The starting design was a 68-residue minibinder that laid two helices against an AtuA-like ferredoxin-fold domain-containing protein from Pseudomonadota. All structures and effects on binding described here were computed, not measured, and reflect how a structure prediction model judged each interface.

Target: MDTVGTRSHTILLHAIAHGRAGDKGDRLNVSVIAYRPEFYPLIARAVTVERVRELFAERRPAGIVRYELPRLGALNFVIDAVLGGGVNASLNLDGHGKSLSFRLLELEIEVGAETIGQIDHLREEKP

Starting design: HEPPSPGEEEELAVEEKKLKTEIRNLKMYLKDLKEEGSGEAKIAMPRVIRAIRIAIARLAEVQAMRAQ

Co-folded model of the target and the binder:
Amino acid sequence: MDTVGTRSHTILLHAIAHGRAGDKGDRLNVSVIAYRPEFYPLIARAVTVERVRELFAERRPAGIVRYELPRLGALNFVIDAVLGGGVNASLNLDGHGKSLSFRLLELEIEVGAETIGQIDHLREEKP
Amino acid sequence: HEPPSPGEEEELAVEEKKLKTEIRNLKMYLKDLKEEGSGEAKIAMPRVIRAIRIAIARLAEVQAMRAQ
């Protein structure tokens, strides 16, 4: 397993962020919001347009643009309409909009031990 | 009033461009939240509005420093 760093740790994105999904007409917004400011650089490095395109490839989106919101610790992905029935139709009939944000949060990302400690610290500070 | 050095002026120019992009992205996000209109979106809006205010204030500072 030399292609995967043994010093790094694999976590699911939802360990350090939450997501939102919303739509207007034939356009979907999917955002990733870091729980803490120190997690934003990790998300910005790991959650690329290429990875998002792979996750949504079966829907054949016309385009994907990533907007950086560093003051919010967030990324917003704008995903344009797809030929296979439109994102709006999918959201209304079978809840695909919510599943799309969930799929994004299931991304595996590589982090160092410092991040693991920060995640543990976050859990201890929650009231 | 000390004018910025050439290196500092270059850094301010980069920061000004970055801030303008950030404000544009934040305003677009705020518009999307307003149009969504959900309870979750309404809860998110105050933090976005505050981020815009802070970024605009910083932009004004940078522009003033560059005008010296």

The binder's first helix made most of the contacts. Glu22 and Leu26 met a short target helix spanning Pro70 to Leu72, while Asn25, Met28, Tyr29, Asp32 and Glu36 ran across the target's strands. From the binder's second helix, Arg47, Val48 and Ala51 gathered around the target's Leu72, and Ala55 rested on its Arg71.

The first variant, M28D, replaced a methionine that lay against the target's Tyr67. It was predicted to weaken binding. Aspartate found no lasting partner, probably because a short, charged side chain covers an aromatic ring poorly.

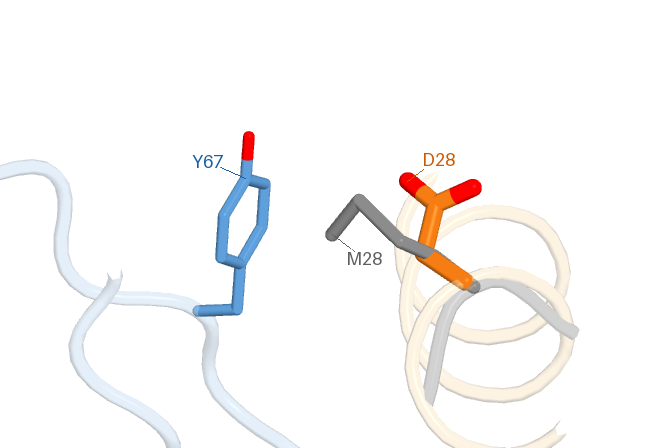
M28D beside the target's Tyr67, with the old side chain in gray, the new one in orange and the target residue in blue. Here and below, any dashes link polar atoms that lie close in one sampled model; the text follows the consensus of the predictions, so the two can differ.

R47Y changed an arginine that leaned on the target's Leu72 and hydrogen-bonded to its backbone. This variant ranked lower than the start. Tyrosine made no steady contact, the binder shifted, and its Val48 also came off Leu72. Arginine's reach may have helped seat the second helix.

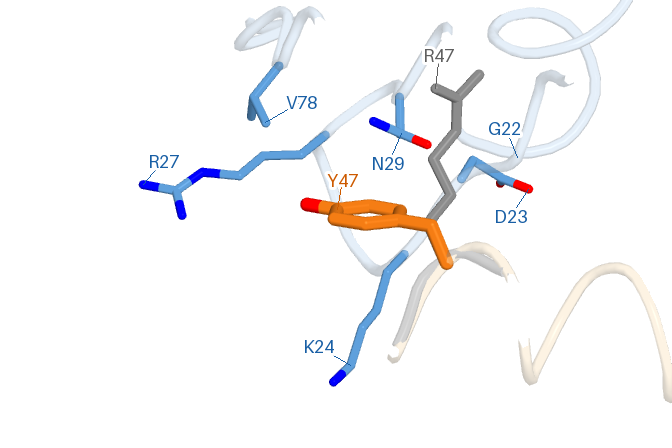
R47Y with the old binder overlaid on the new pose, near target residues including Asp23, Lys24 and Arg27.

In E22Q/L26V, the original glutamate touched the target's Pro70 and formed a salt bridge with Arg71, while the leucine nestled against Leu69 and Leu72. The pair was predicted to bind far more weakly, and the binder could not be placed reliably. Both a charge and some hydrophobic reach were gone, and either loss could have mattered.

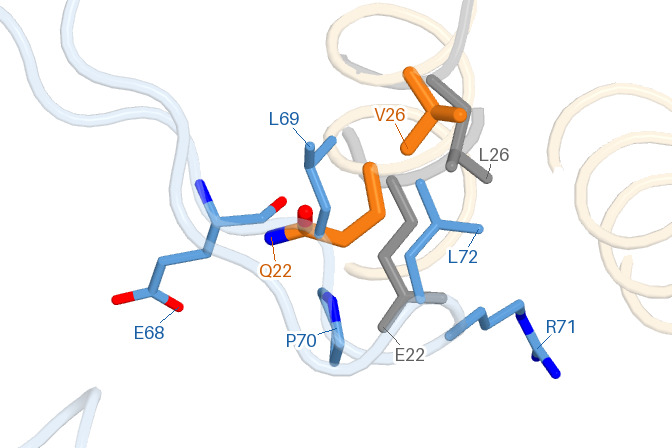
E22Q/L26V overlaid on the earlier pose, beside target residues Glu68 to Leu72.

E22T changed only that glutamate beside the target's Pro70 and Arg71. The modelled interface deteriorated sharply, leaving no dependable pose. Threonine is short, uncharged and branched near the backbone, so it may have reached Pro70 poorly or unsettled the binder's helix.

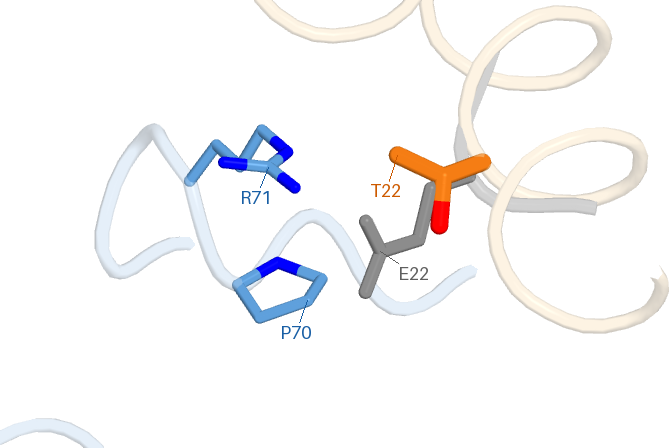
E22T overlaid on the earlier pose, with the target's Pro70 and Arg71.

I54L/A55L altered an isoleucine that grazed the target's Arg71 and an alanine that sat against it. The modelled interface improved, and this became the running best, with both swaps carried forward. Each leucine only brushed Arg71. Elsewhere, the binder's Asp32 gained a hydrogen bond to the target's Asn76, and binder Ala51 settled against Arg71. Binder Glu22 lost its salt bridge, and binder Val48 left the target's Leu72. A small repacking may explain the gain, but neither swap can be credited alone.

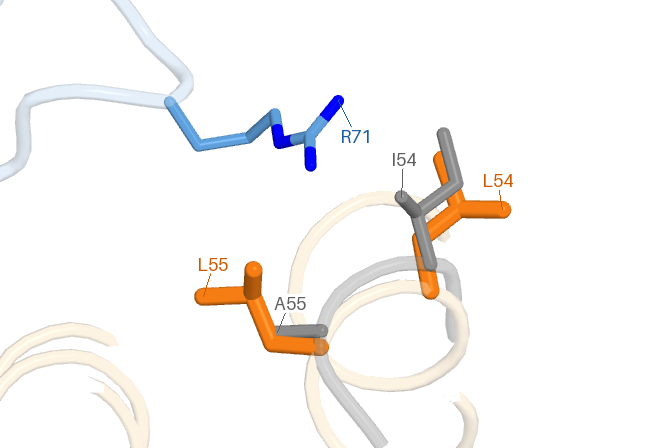
I54L/A55L next to the target's Arg71.

Y29M replaced a tyrosine that hydrogen-bonded to the target's Ser31 and fitted among Ser31, Leu69, Leu72 and Asn76. It was predicted to be very damaging, and no convincing bound arrangement emerged. This partly polar, partly greasy site plausibly suits a ring tipped with a hydroxyl, and methionine has neither feature.

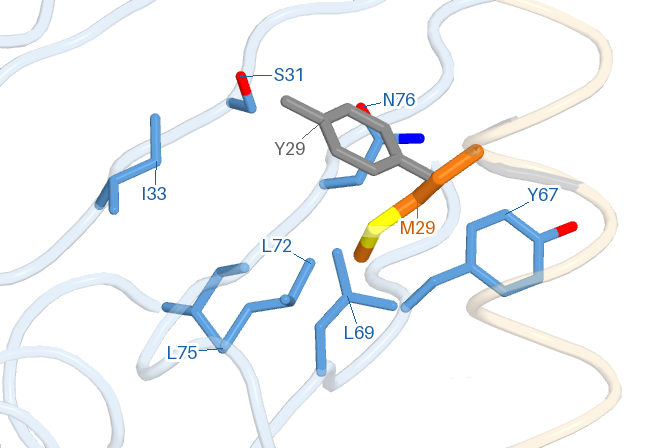
Y29M overlaid on the earlier pose, among target residues including Ser31, Leu69, Leu72 and Asn76.

E40Y exchanged a glutamate that, in the running best, held the target's Arg20 through a salt bridge and a backbone hydrogen bond. The variant ranked far lower. Tyrosine lay against Arg20 without either polar link, while the binder's Leu54 gained contact with the target's Arg71. Packing apparently could not substitute for the charge pairing.

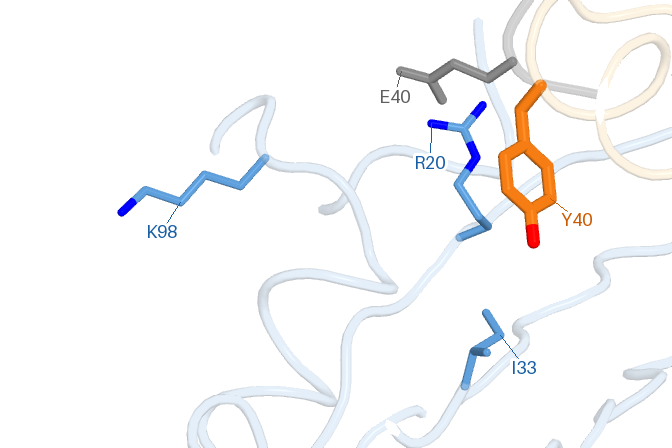
E40Y with the target's Arg20, Ile33 and Lys98.

E36Y/L55Y put tyrosines in place of a glutamate that skimmed the target's Arg20, Ala21 and Gly22 and a leucine at the fringe of its Arg71. Predicted binding weakened greatly, and the binder's position became uncertain. Either ring might have crowded the interface, though the light original contacts offered no clear explanation.

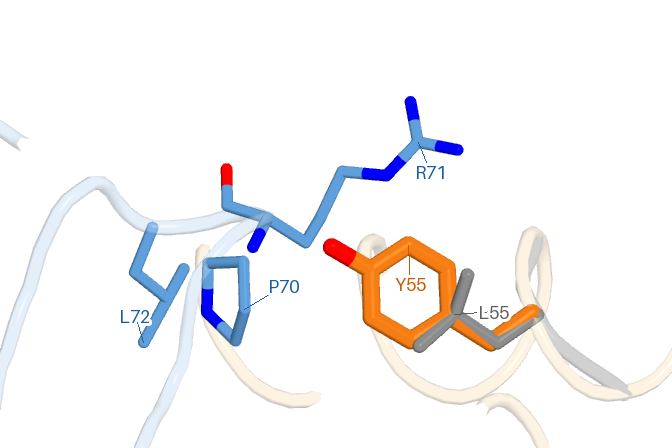
L55Y from the double variant, overlaid on the earlier pose near the target's Pro70, Arg71 and Leu72.

L26A/E36S shortened both the leucine against the target's Leu69 and Leu72 and the glutamate near its Arg20. This ranked far below the running best, without a trustworthy pose. Alanine may have left a gap in the hydrophobic patch, but the serine could also have contributed.

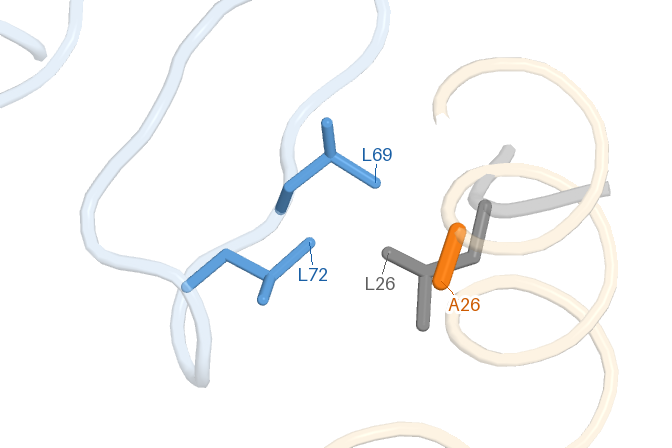
L26A beside the target's Leu69 and Leu72.

L26Q/E35V changed the same leucine along with a glutamate that rested on the target's Lys24. The swaps were predicted to weaken binding severely, and again the model could not settle on a placement. A polar amide seems a poor neighbor for two leucines, although Leu26 was never changed alone, so its share remained uncertain.

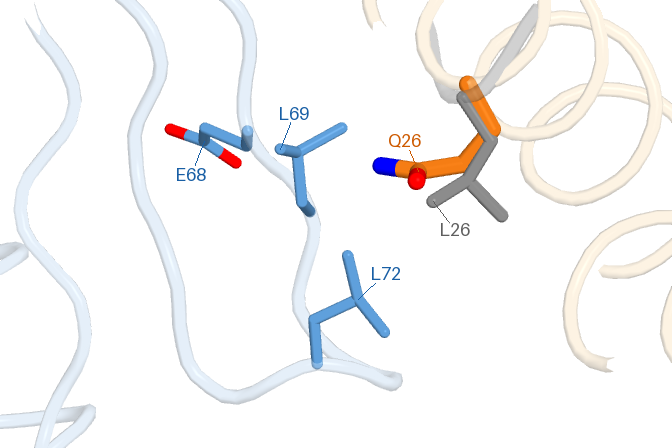
L26Q overlaid on the earlier pose, with the target's Glu68, Leu69 and Leu72.

A44W replaced an alanine on the second helix that only just reached the target's Arg20. The variant was predicted to bind much more tightly and became the running best, adding A44W to I54L/A55L. Tryptophan spread over the target's Arg20 and Ile33, probably filling space that alanine had left empty. Its broad ring is well suited to both an arginine's flat, charged end and an isoleucine's greasy surface.

Other contacts rearranged too. The binder's Glu40 now also pressed against Arg20, and its Asp32 touched the target's Arg27 and traded its hydrogen bond from Asn76 to Asn29. Binder Tyr29 lost its packing against the target's Ser31 but kept the hydrogen bond, while binder Arg47 gave up its bond to the target's Leu72 backbone.

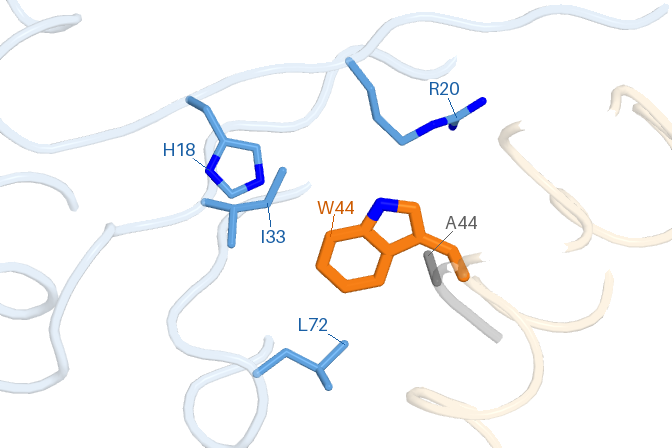
A44W with the target's His18, Arg20, Ile33 and Leu72.

M28D was then tried on this background, where the methionine still lay on the target's Tyr67. The modelled interface deteriorated badly. Aspartate again held nothing steadily, and the pose moved. The binder's Asn25 lost its hydrogen bond to the target's Glu68 backbone, and binder Asp32 lost its new contacts with Arg27 and Asn29. This suggested that Met28 helped keep the whole first helix aligned.

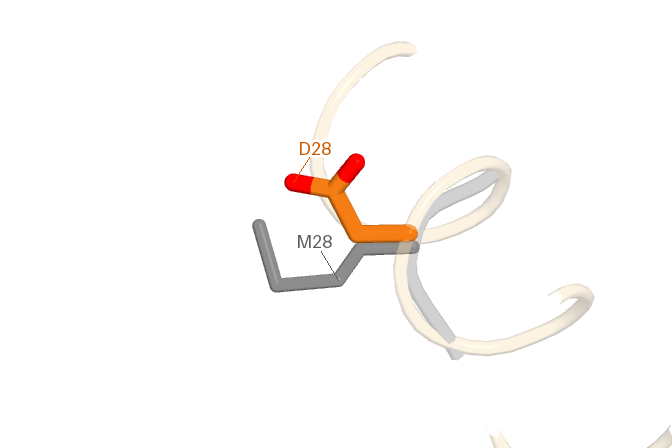
M28D with the old binder overlaid on the new pose, and no target residue near enough to draw.

Y29M also returned, removing the tyrosine that bonded to the target's Ser31 and touched Leu69, Leu72 and Asn76. It ranked far lower than the running best. Methionine kept both leucine contacts but missed Ser31 and Asn76, while the binder's Glu22 picked up the target's Leu69. Hydrophobic contact alone thus appeared insufficient here.

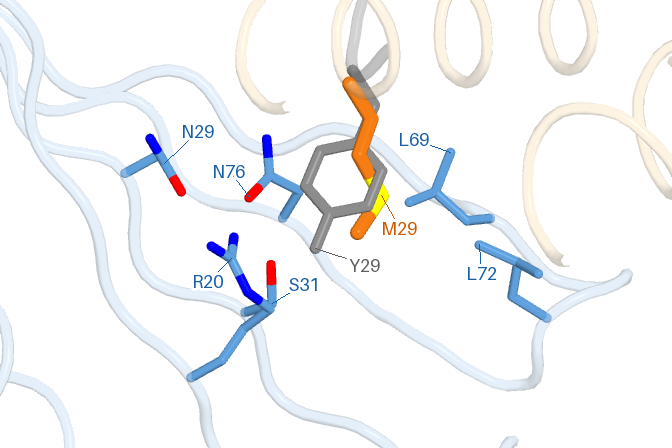
Y29M among target residues including Ser31, Leu69, Leu72 and Asn76.

E36N/L55Y changed a glutamate that now formed a salt bridge with the target's Arg20 and touched Gly22, together with the leucine grazing Arg71. The combination was predicted to be highly damaging and yielded no reliable pose. Losing the charge was one plausible cause, but L55Y had also appeared in an earlier poorly ranked pair and could have been responsible.

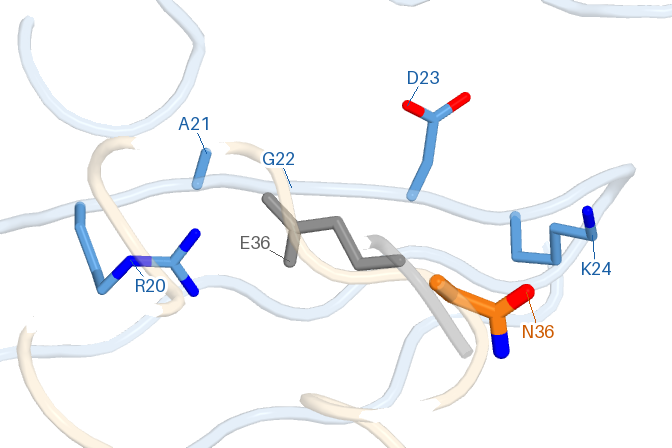
E36N from the double variant, overlaid on the earlier pose beside target residues Arg20 to Lys24.

E2G swapped a glutamate in the binder's opening loop that had no stable contact with the target. It was predicted to be tolerated, ranking about the same, and was not carried forward. Glycine made no steady contact either, which likely explains the indifference.

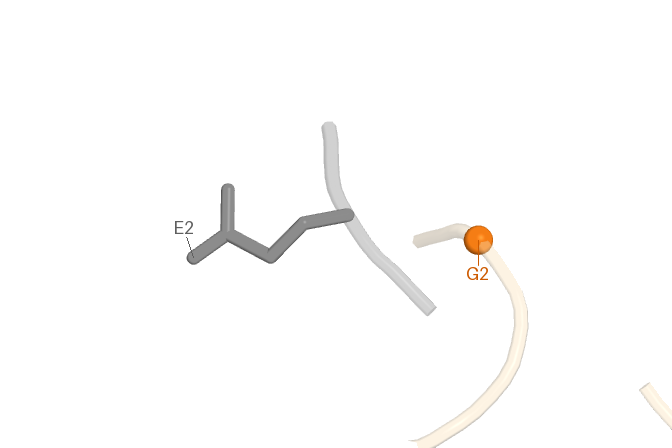
E2G with the old binder overlaid on the new pose, and no target residue within drawing range.

N25M/Y29M replaced the asparagine that touched the target's Tyr67 and bonded to its Glu68 backbone, plus the tyrosine bonded to its Ser31. This variant was predicted to bind much more weakly. In a shifted pose, Met25 met the target's Tyr67 and Leu69, and Met29 met its Ile33 and Leu72. The binder's Thr21, Glu22 and Leu33 gained contacts, but its Met28 left Tyr67 and its Asp32 lost both packing and a salt bridge with the target's Arg27. The new packing seemingly could not position the helix as the directional hydrogen bonds had.

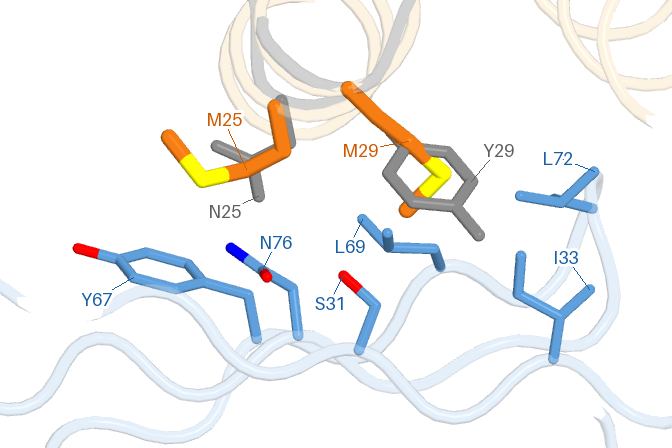
N25M/Y29M with the old binder overlaid on the new pose, near target residues including Ile33, Tyr67, Leu69 and Leu72.

The best design overall was A44W/I54L/A55L, which ranked far higher than the start and had a confidently predicted interface.

Its sequence: HEPPSPGEEEELAVEEKKLKTEIRNLKMYLKDLKEEGSGEAKIWMPRVIRAIRLLIARLAEVQAMRAQ

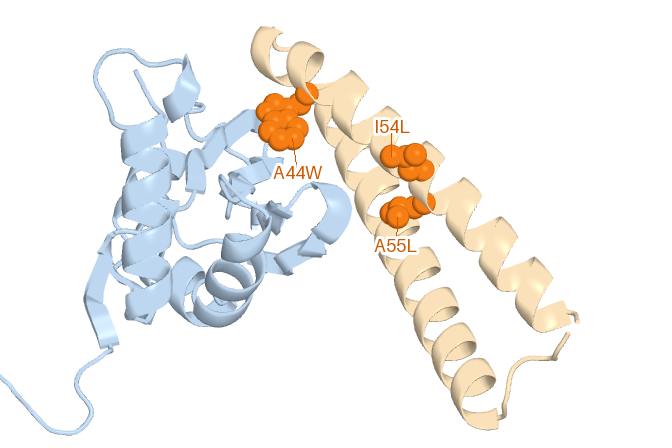
The whole final complex, with the target in pale blue, the binder in pale orange and the A44W/I54L/A55L side chains as orange spheres.

For this target, the predictions favored a first helix combining hydrophobic cover with well-placed polar groups. Single swaps supported Tyr29 between the target's Ser31 and its leucines, Met28 on its Tyr67, and Glu22 beside its Pro70. Binder Leu26, Asn25 and Glu36 also looked worth keeping, though that evidence came from paired swaps, and binder Asp32 supplied polar contacts with the target's Arg27 and Asn29.

On the second helix, the predictions favored surrounding the target's Arg20 with an acid at position 40 and a tryptophan at 44 that also reached the target's Ile33. Leucines at 54 and 55 were favored as a pair. The models argued against aspartate at 28, methionine at 29, threonine at 22, and tyrosine in place of the charged side chains at 40 or 47.